Scientist: The starting design is a nanobody against a helix-turn-helix transcriptional regulator from Pseudomonadota.

The target is: MENYSCFALDRTFAALSEPTRRTILNQLVRGQEVTVTELARHLPIKLPTVLKHLNVLTQAGLVEREKRGRTVRVRLTPDPLKEAADWLTRYEGFWTQSLDRLTEIAEAREDAKRSSERKSPPKARGRS

The nanobody is: EVQLVESGGGLVQAGGSLRLSCVASGITIRNHIMAWYRQPPGNERDWVATIFPLFTDYADSVKGRFTVSRDNAKNTLYLQMNSLEPEDTATYYCWDMHYRIWGQGTLVTVSS

The two are predicted to dock like this:
Amino acid sequence: MENYSCFALDRTFAALSEPTRRTILNQLVRGQEVTVTELARHLPIKLPTVLKHLNVLTQAGLVEREKRGRTVRVRLTPDPLKEAADWLTRYEGFWTQSLDRLTEIAEAREDAKRSSERKSPPKARGRS
Amino acid sequence: EVQLVESGGGLVQAGGSLRLSCVASGITIRNHIMAWYRQPPGNERDWVATIFPLFTDYADSVKGRFTVSRDNAKNTLYLQMNSLEPEDTATYYCWDMHYRIWGQGTLVTVSS
Repeated sequence: MENYSCFALDRTFAALSEPTRRTILNQLVRGQEVTVTELARHLPIKLPTVLKHLNVLTQAGLVEREKRGRTVRVRLTPDPLKEAADWLTRYEGFWTQSLDRLTEIAEAREDAKRSSERKSPPKARGRS
Repeated sequence: EVQLVESGGGLVQAGGSLRLSCVASGITIRNHIMAWYRQPPGNERDWVATIFPLFTDYADSVKGRFTVSRDNAKNTLYLQMNSLEPEDTATYYCWDMHYRIWGQGTLVTVSS
């Protein structure tokens, strides 16, 4: 179970590392379900290349394809994205706590100096 | 039972603001891919915005005016709608991609 999850997570991150595949995933959310032809129409690449990207996404469990008559419909299967996000955010509390502590130290130094010309903003969560 | 319940719709003047809520029960929405759709009177349901675990995306017609966000503690998805226009008049629906469920919708009417 955990070994499978490890490999699945690797495939998920590998699939997400390519901008066209991220664009494909975004299109699938917008339309919920689209045909392969419709998907390819909105991309600046040819159909065979779209199919190669869809294969990578399928192997990662990020899309499903289903033939309906003459068309192939594609939909997002989102659970691997949730698993990847859960992994990325499991340490969020640690980083937030560490950043808050650094902000407290910086604010104490600013208060103590009072006339400091250095403008260190109090830490807010995030990178701004 | 798994449910999404939208609220916050109503009548507002053009240029005004509203915040829609979508409260989820029976599921936890943390890191779910969720979306807002809207159905103008007599028209098809249109995509408005999507929240992914780490980013958001918007239809061109609402970009810069609408903001989707999530409060995990309240298990609630939000749509902040600013600078409303009459063309924004619609029933707004919340959607969870993981369970493939819709809310019941909340009506937003924007008057001239």

How does it sit?

Colleague: Numbering each chain sequentially, without an antibody scheme, the binder's CDR1 lies along the target helix spanning P78 to T89. CDR2 reaches both that helix and another carrying target N26 and V29. CDR3 meets target P78 and the strand at R75 and L76, while framework side chains touch the loop from target R30 to Q32. Every structure and effect on binding here comes from computation, not experiment.

Scientist: In the model, does I33T/D57R tighten or loosen the complex?

Colleague: It loosens it greatly, leaving no reliable pose. Binder I33 packs against target V29, P78 and L81, and binder D57 forms a salt bridge with target R30. Threonine offers less hydrophobic surface, and arginine would face a like charge, so either could be responsible.

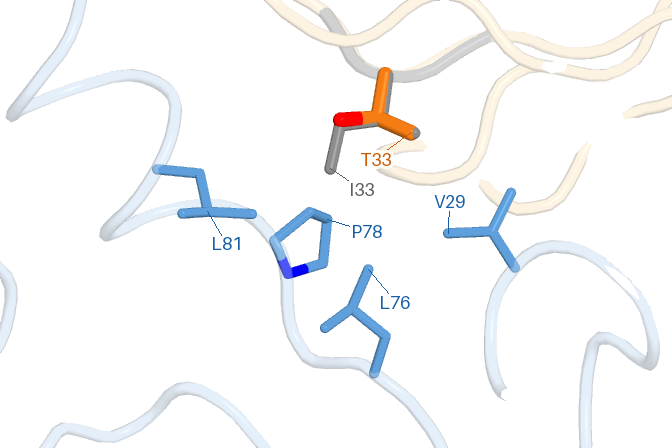
I33T is overlaid on the parent's pose near target V29, L76, P78 and L81, with the old side chain gray, the new one orange and target residues blue. The close-ups each come from a single predicted structure, whose polar contacts are dashed; a bond that most other predictions lack is treated as absent in the text.

Scientist: Is I33E/D57L predicted to weaken or strengthen the association?

Colleague: Weaken it severely, again without a trustworthy pose. Glutamate would bring charge into the hydrophobic patch under binder I33, while leucine cannot keep the salt bridge to target R30. Their effects cannot be separated.

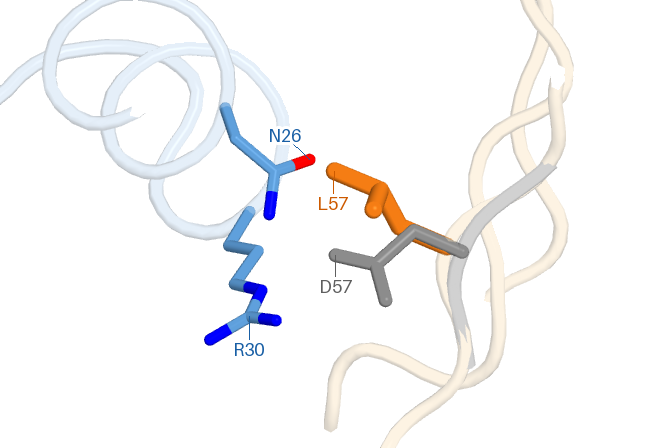
D57L is overlaid on the parent's pose beside target N26 and R30.

Scientist: Describe the predicted binding consequence of P53G.

Colleague: Improvement. Binder P53, in CDR2, rests on target A85, whereas glycine makes no lasting contact. However, neighbouring binder F52 leaves target V29 and settles against L81 and A85. Removing the rigid proline probably lets the loop reseat that aromatic ring. P53G joins the parent sequence.

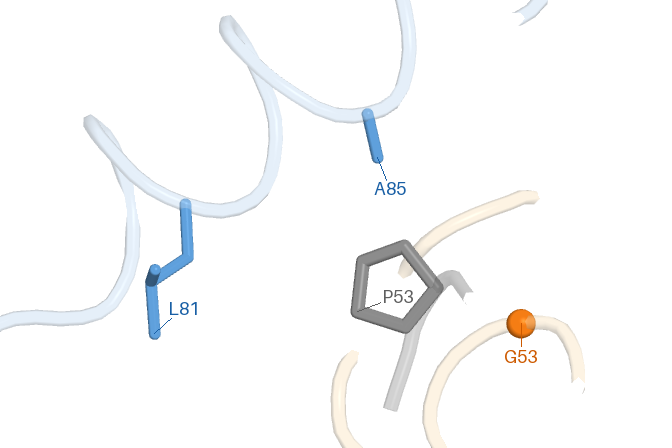
P53G is shown with target L81 and A85.

Scientist: Is L54I modelled as better, worse or the same as the parent sequence?

Colleague: About the same. Neither side chain at this CDR2 position holds a steady contact with the target, so rearranging its branching plausibly matters little. L54 stays.

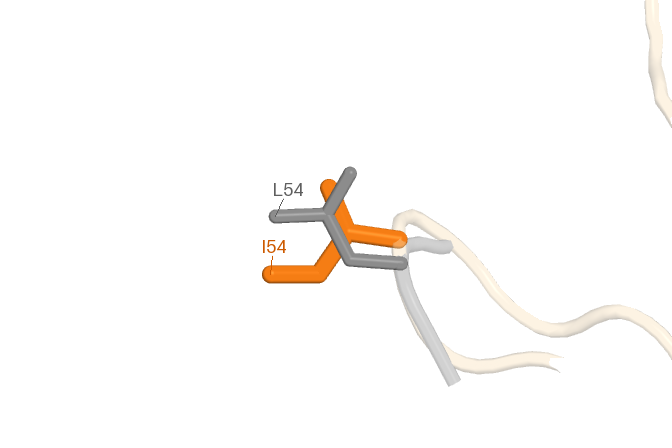
L54I is shown with no target residue close enough to draw.

Scientist: Does D57T/W95T weaken predicted binding?

Colleague: Yes, drastically, and the model cannot place the binder with confidence. The replacements remove both the charge paired with target R30 and the large CDR3 ring lying against target Q32. Small threonines may leave that loop poorly covered, though neither replacement is isolated.

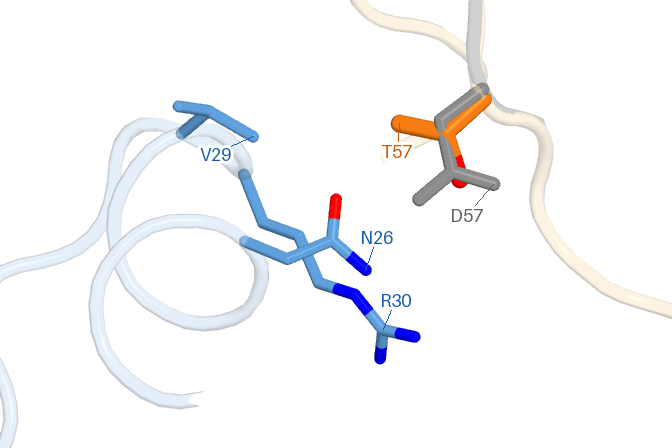
D57T is shown with target N26, V29 and R30.

Scientist: Does F55L tighten or loosen the modelled complex?

Colleague: Neither, to any clear degree. Binder F55 only grazes target N26 and V29, and leucine loses that touch. Binder Y37 also loses its hydrogen bond to the backbone of target R30, and binder K63 comes near that arginine's like charge. These shifts apparently cost little, but F55 stays.

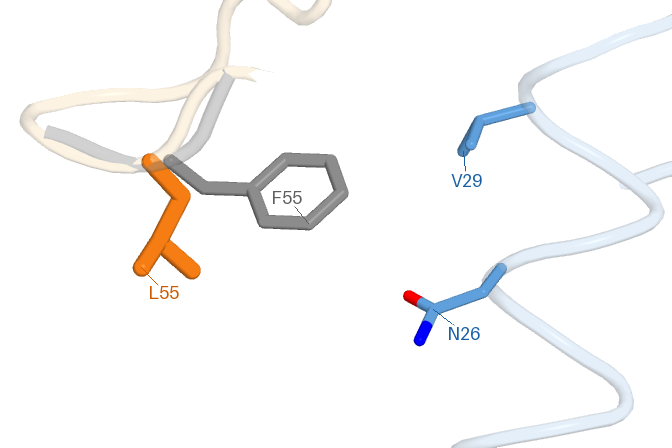
F55L is shown with target N26 and V29.

Scientist: Is I33L/F55L expected to weaken or strengthen the association?

Colleague: Weaken it. Since F55L alone is roughly neutral, I33L is the likelier cause. In this parent, binder I33 packs on target V29; leucine touches both V29 and P78, so lost contact is no explanation. Isoleucine's shape may simply fit better.

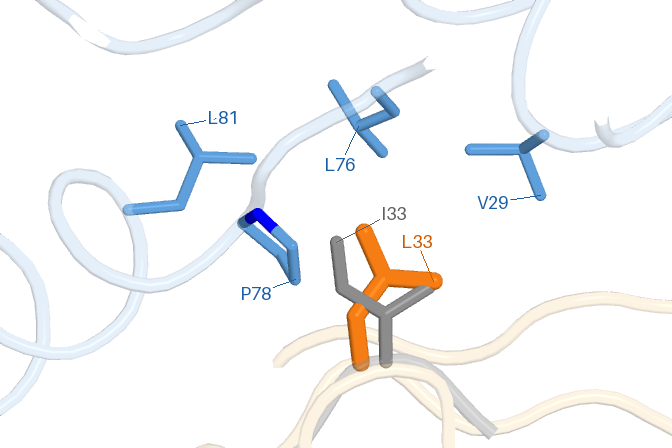
I33L is shown with target V29, L76, P78 and L81.

Scientist: What is the predicted consequence of N31D/D57E?

Colleague: Decline. It is steep, and no dependable pose emerges. Binder N31 packs on target A85 and hydrogen-bonds to D86; aspartate would set a negative charge against that acidic residue. Glutamate at binder 57 keeps the charge but lengthens the side chain. Repulsion at 31 is plausible, though unproven by this pair.

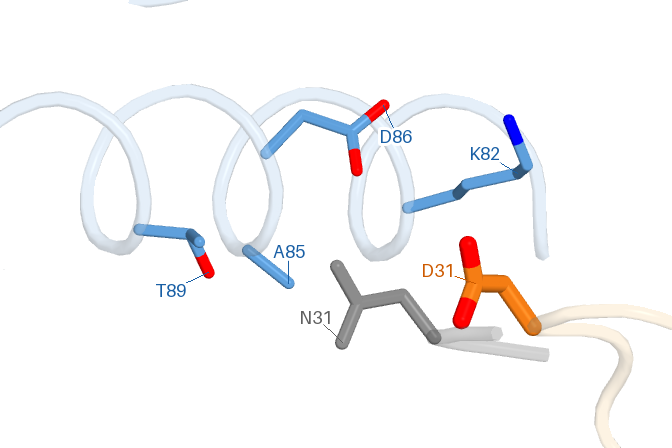
N31D is shown with target K82, A85, D86 and T89.

Scientist: Does F52I come out better, worse or the same in the predictions?

Colleague: Worse. Binder F52 covers target L81 and A85, while isoleucine merely brushes V29. Binder I33 picks up contact with L81, evidently without compensating. The broad ring seems to reach the helix where a shorter, branched side chain cannot.

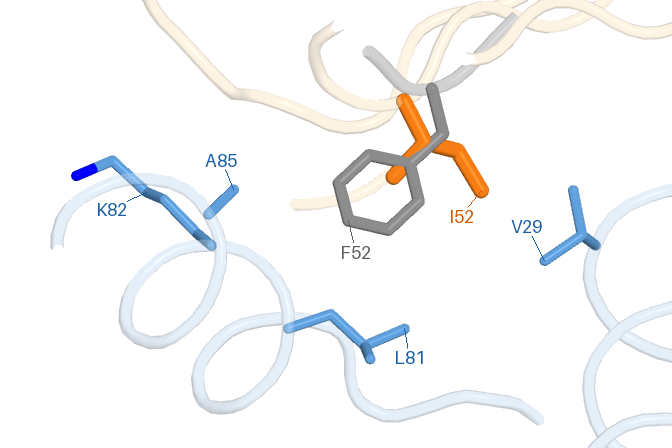
F52I is shown with target V29, L81, K82 and A85.

Scientist: Does H32R/Y99K weaken computed binding?

Colleague: No, it strengthens it. Arginine at binder 32 packs on target K82, as histidine does, and CDR3 position 99 has no steady contact before or after. Binder N31 gains a hydrogen bond to target T89, which may help, but neither replacement can be credited alone. Both enter the parent sequence.

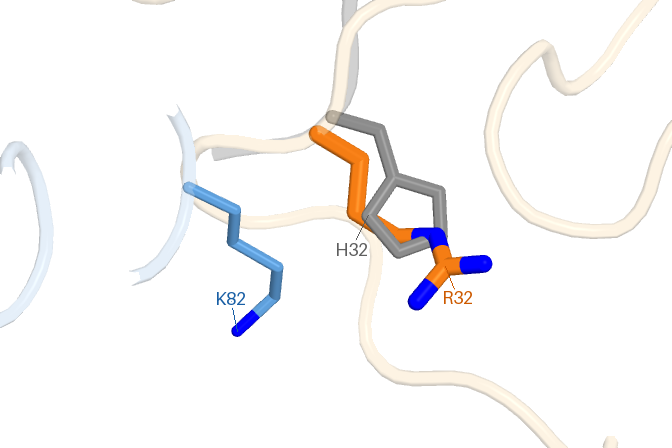
H32R is shown with target K82.

Scientist: In the model, does N31T tighten or loosen the complex?

Colleague: It loosens it markedly. Threonine keeps the packing on target A85 and the hydrogen bond to D86, and also packs on D86, but loses the bond to T89. Asparagine's longer amide, which can both donate and accept hydrogen bonds, seems better suited to spanning that helical turn.

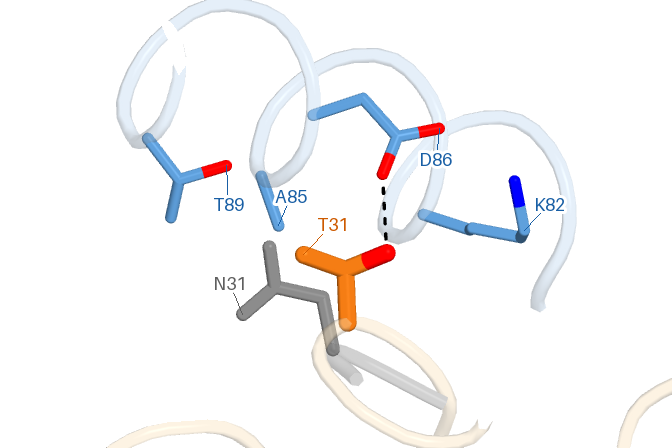
N31T is shown with target K82, A85, D86 and T89.

Scientist: Is N31S/I33L predicted to weaken or strengthen the association?

Colleague: Weaken it greatly. Serine at binder 31 retains the bond to target D86 but gives up A85 and T89. Leucine at 33 adds target V29 to isoleucine's contact with P78. The loss is consistent with a short side chain serving poorly at 31, although I33L may contribute too.

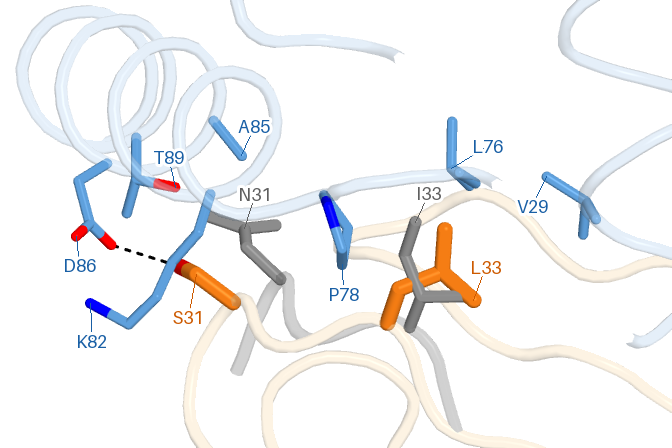
N31S/I33L is shown with target V29, L76, P78, K82, A85, D86 and T89.

Scientist: Give a verdict on the predicted effect of D57W on binding.

Colleague: Improvement. The salt bridge to target R30 goes, but tryptophan hydrogen-bonds to target N26 and packs on V29. Binder I33 also gains contact with target L81, binder M97 packs on target G31, and binder R100 bonds to that glycine's backbone. An indole offers both a broad hydrophobic face and a hydrogen-bond donor, apparently worth more here than the charge pair. D57W is carried forward.

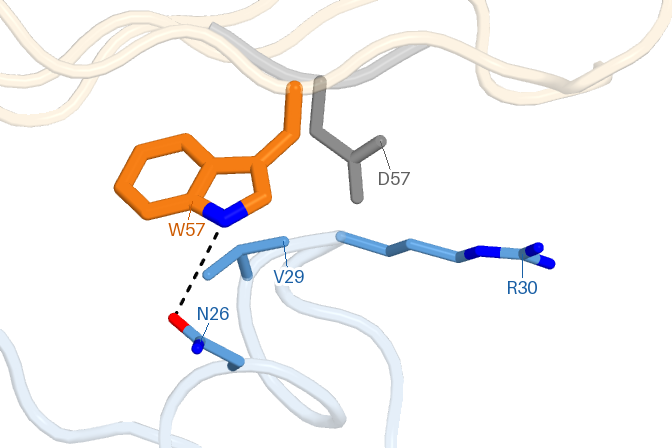
D57W is shown with target N26, V29 and R30.

Scientist: Is W57R modelled as better, worse or the same as the parent sequence?

Colleague: Much worse, with no credible pose. Arginine can donate hydrogen bonds too, but it gives up the ring against target V29 and brings positive charge near target R30. Lost packing and repulsion may both matter.

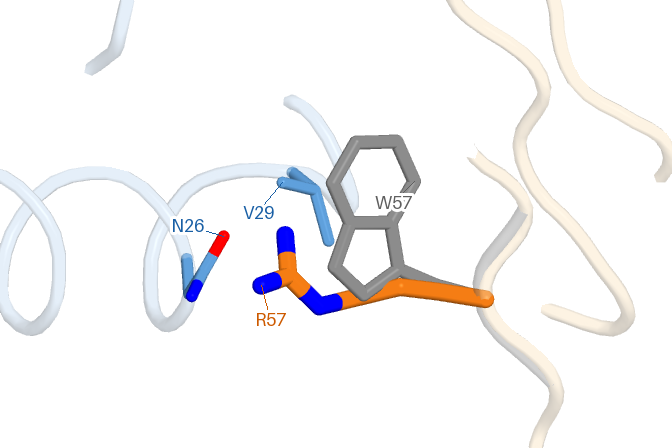
W57R is overlaid on the parent's pose beside target N26 and V29.

Scientist: Does R32Y/W57D weaken predicted binding?

Colleague: Yes, substantially. Tyrosine at binder 32 still packs on target K82. Aspartate restores the salt bridge to target R30 but surrenders N26 and V29, although binder F55 now packs on V29. Binder N31 loses target T89, binder I33 loses L81, and binder W95 loses G31. Undoing the favorable tryptophan probably accounts for some of the drop; tyrosine's share is unclear.

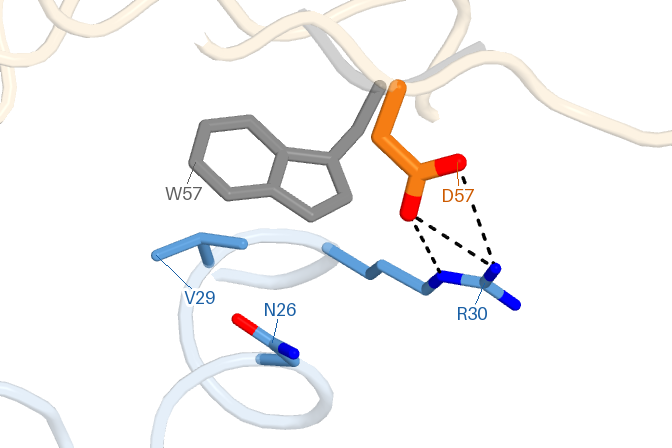
W57D is shown with target N26, V29 and R30.

Scientist: Does I33Y/M97Y tighten or loosen the computed complex?

Colleague: It loosens it sharply, and the pose becomes uncertain. Binder I33 sits on target P78 and L81, while flexible binder M97 fits among target V29, G31, L76 and P78. Bulky, rigid tyrosines probably crowd this space, though either alone might do the damage.

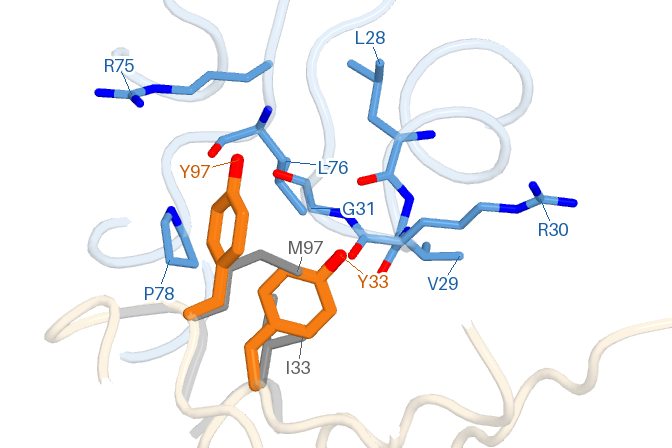
I33Y/M97Y is overlaid on the parent's pose near target L28, V29, R30, G31, R75, L76 and P78.

Scientist: Is the binder replacement R30K expected to weaken or strengthen the association?

Colleague: Neither, appreciably. In this parent, the CDR1 arginine only skims target K82 and D86, and lysine skims K82 and T89. Binder R100 stops packing on target R75, with little apparent cost. A peripheral position plausibly accepts either long, positive side chain, and arginine stays.

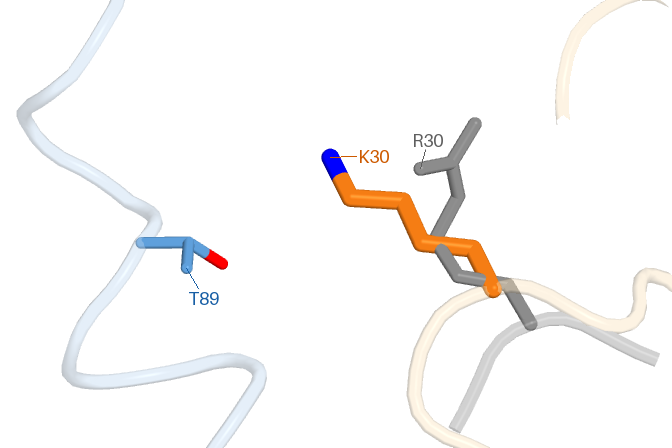
Binder R30K is shown with target T89.

Scientist: Which design is best overall?

Colleague: The one carrying H32R/P53G/D57W/Y99K. It has a confidently modelled interface and is predicted to bind far better than the starting design.

Its sequence is: EVQLVESGGGLVQAGGSLRLSCVASGITIRNRIMAWYRQPPGNERDWVATIFGLFTWYADSVKGRFTVSRDNAKNTLYLQMNSLEPEDTATYYCWDMHKRIWGQGTLVTVSS

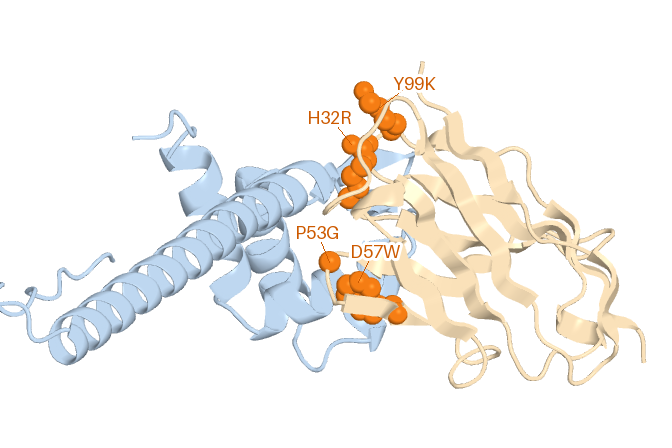
The whole final complex shows the target in pale blue, the binder in pale orange and side chains that differ from the start as orange spheres.

Scientist: What does this target want from a binder?

Colleague: The predictions favor well-fitted hydrophobic cover over target V29, P78, L81 and A85, edged by hydrogen bonds. On the binder, that means isoleucine at 33, phenylalanine at 52 with glycine beside it, and tryptophan at 57 to reach target N26 and V29. Asparagine at binder 31 is favored for linking target D86 and T89. Binder R32 and K99 are supported only as a pair.

Binder W95 and M97 cover target G31, with M97 also reaching the hydrophobic patch, though neither is varied alone. Binder H98 bonds to target D79, and binder Y37, W47 and T50 hold the region around target V29 and R30, all untested. Binder positions 30, 54 and 55 tolerate the conservative replacements tried.

The predictions argue against shortening binder 31, losing the ring at 52 or placing arginine at 57. Less directly, since the evidence comes from paired replacements, they discourage an acid facing target D86, and polar, bulky or differently branched side chains at binder 33.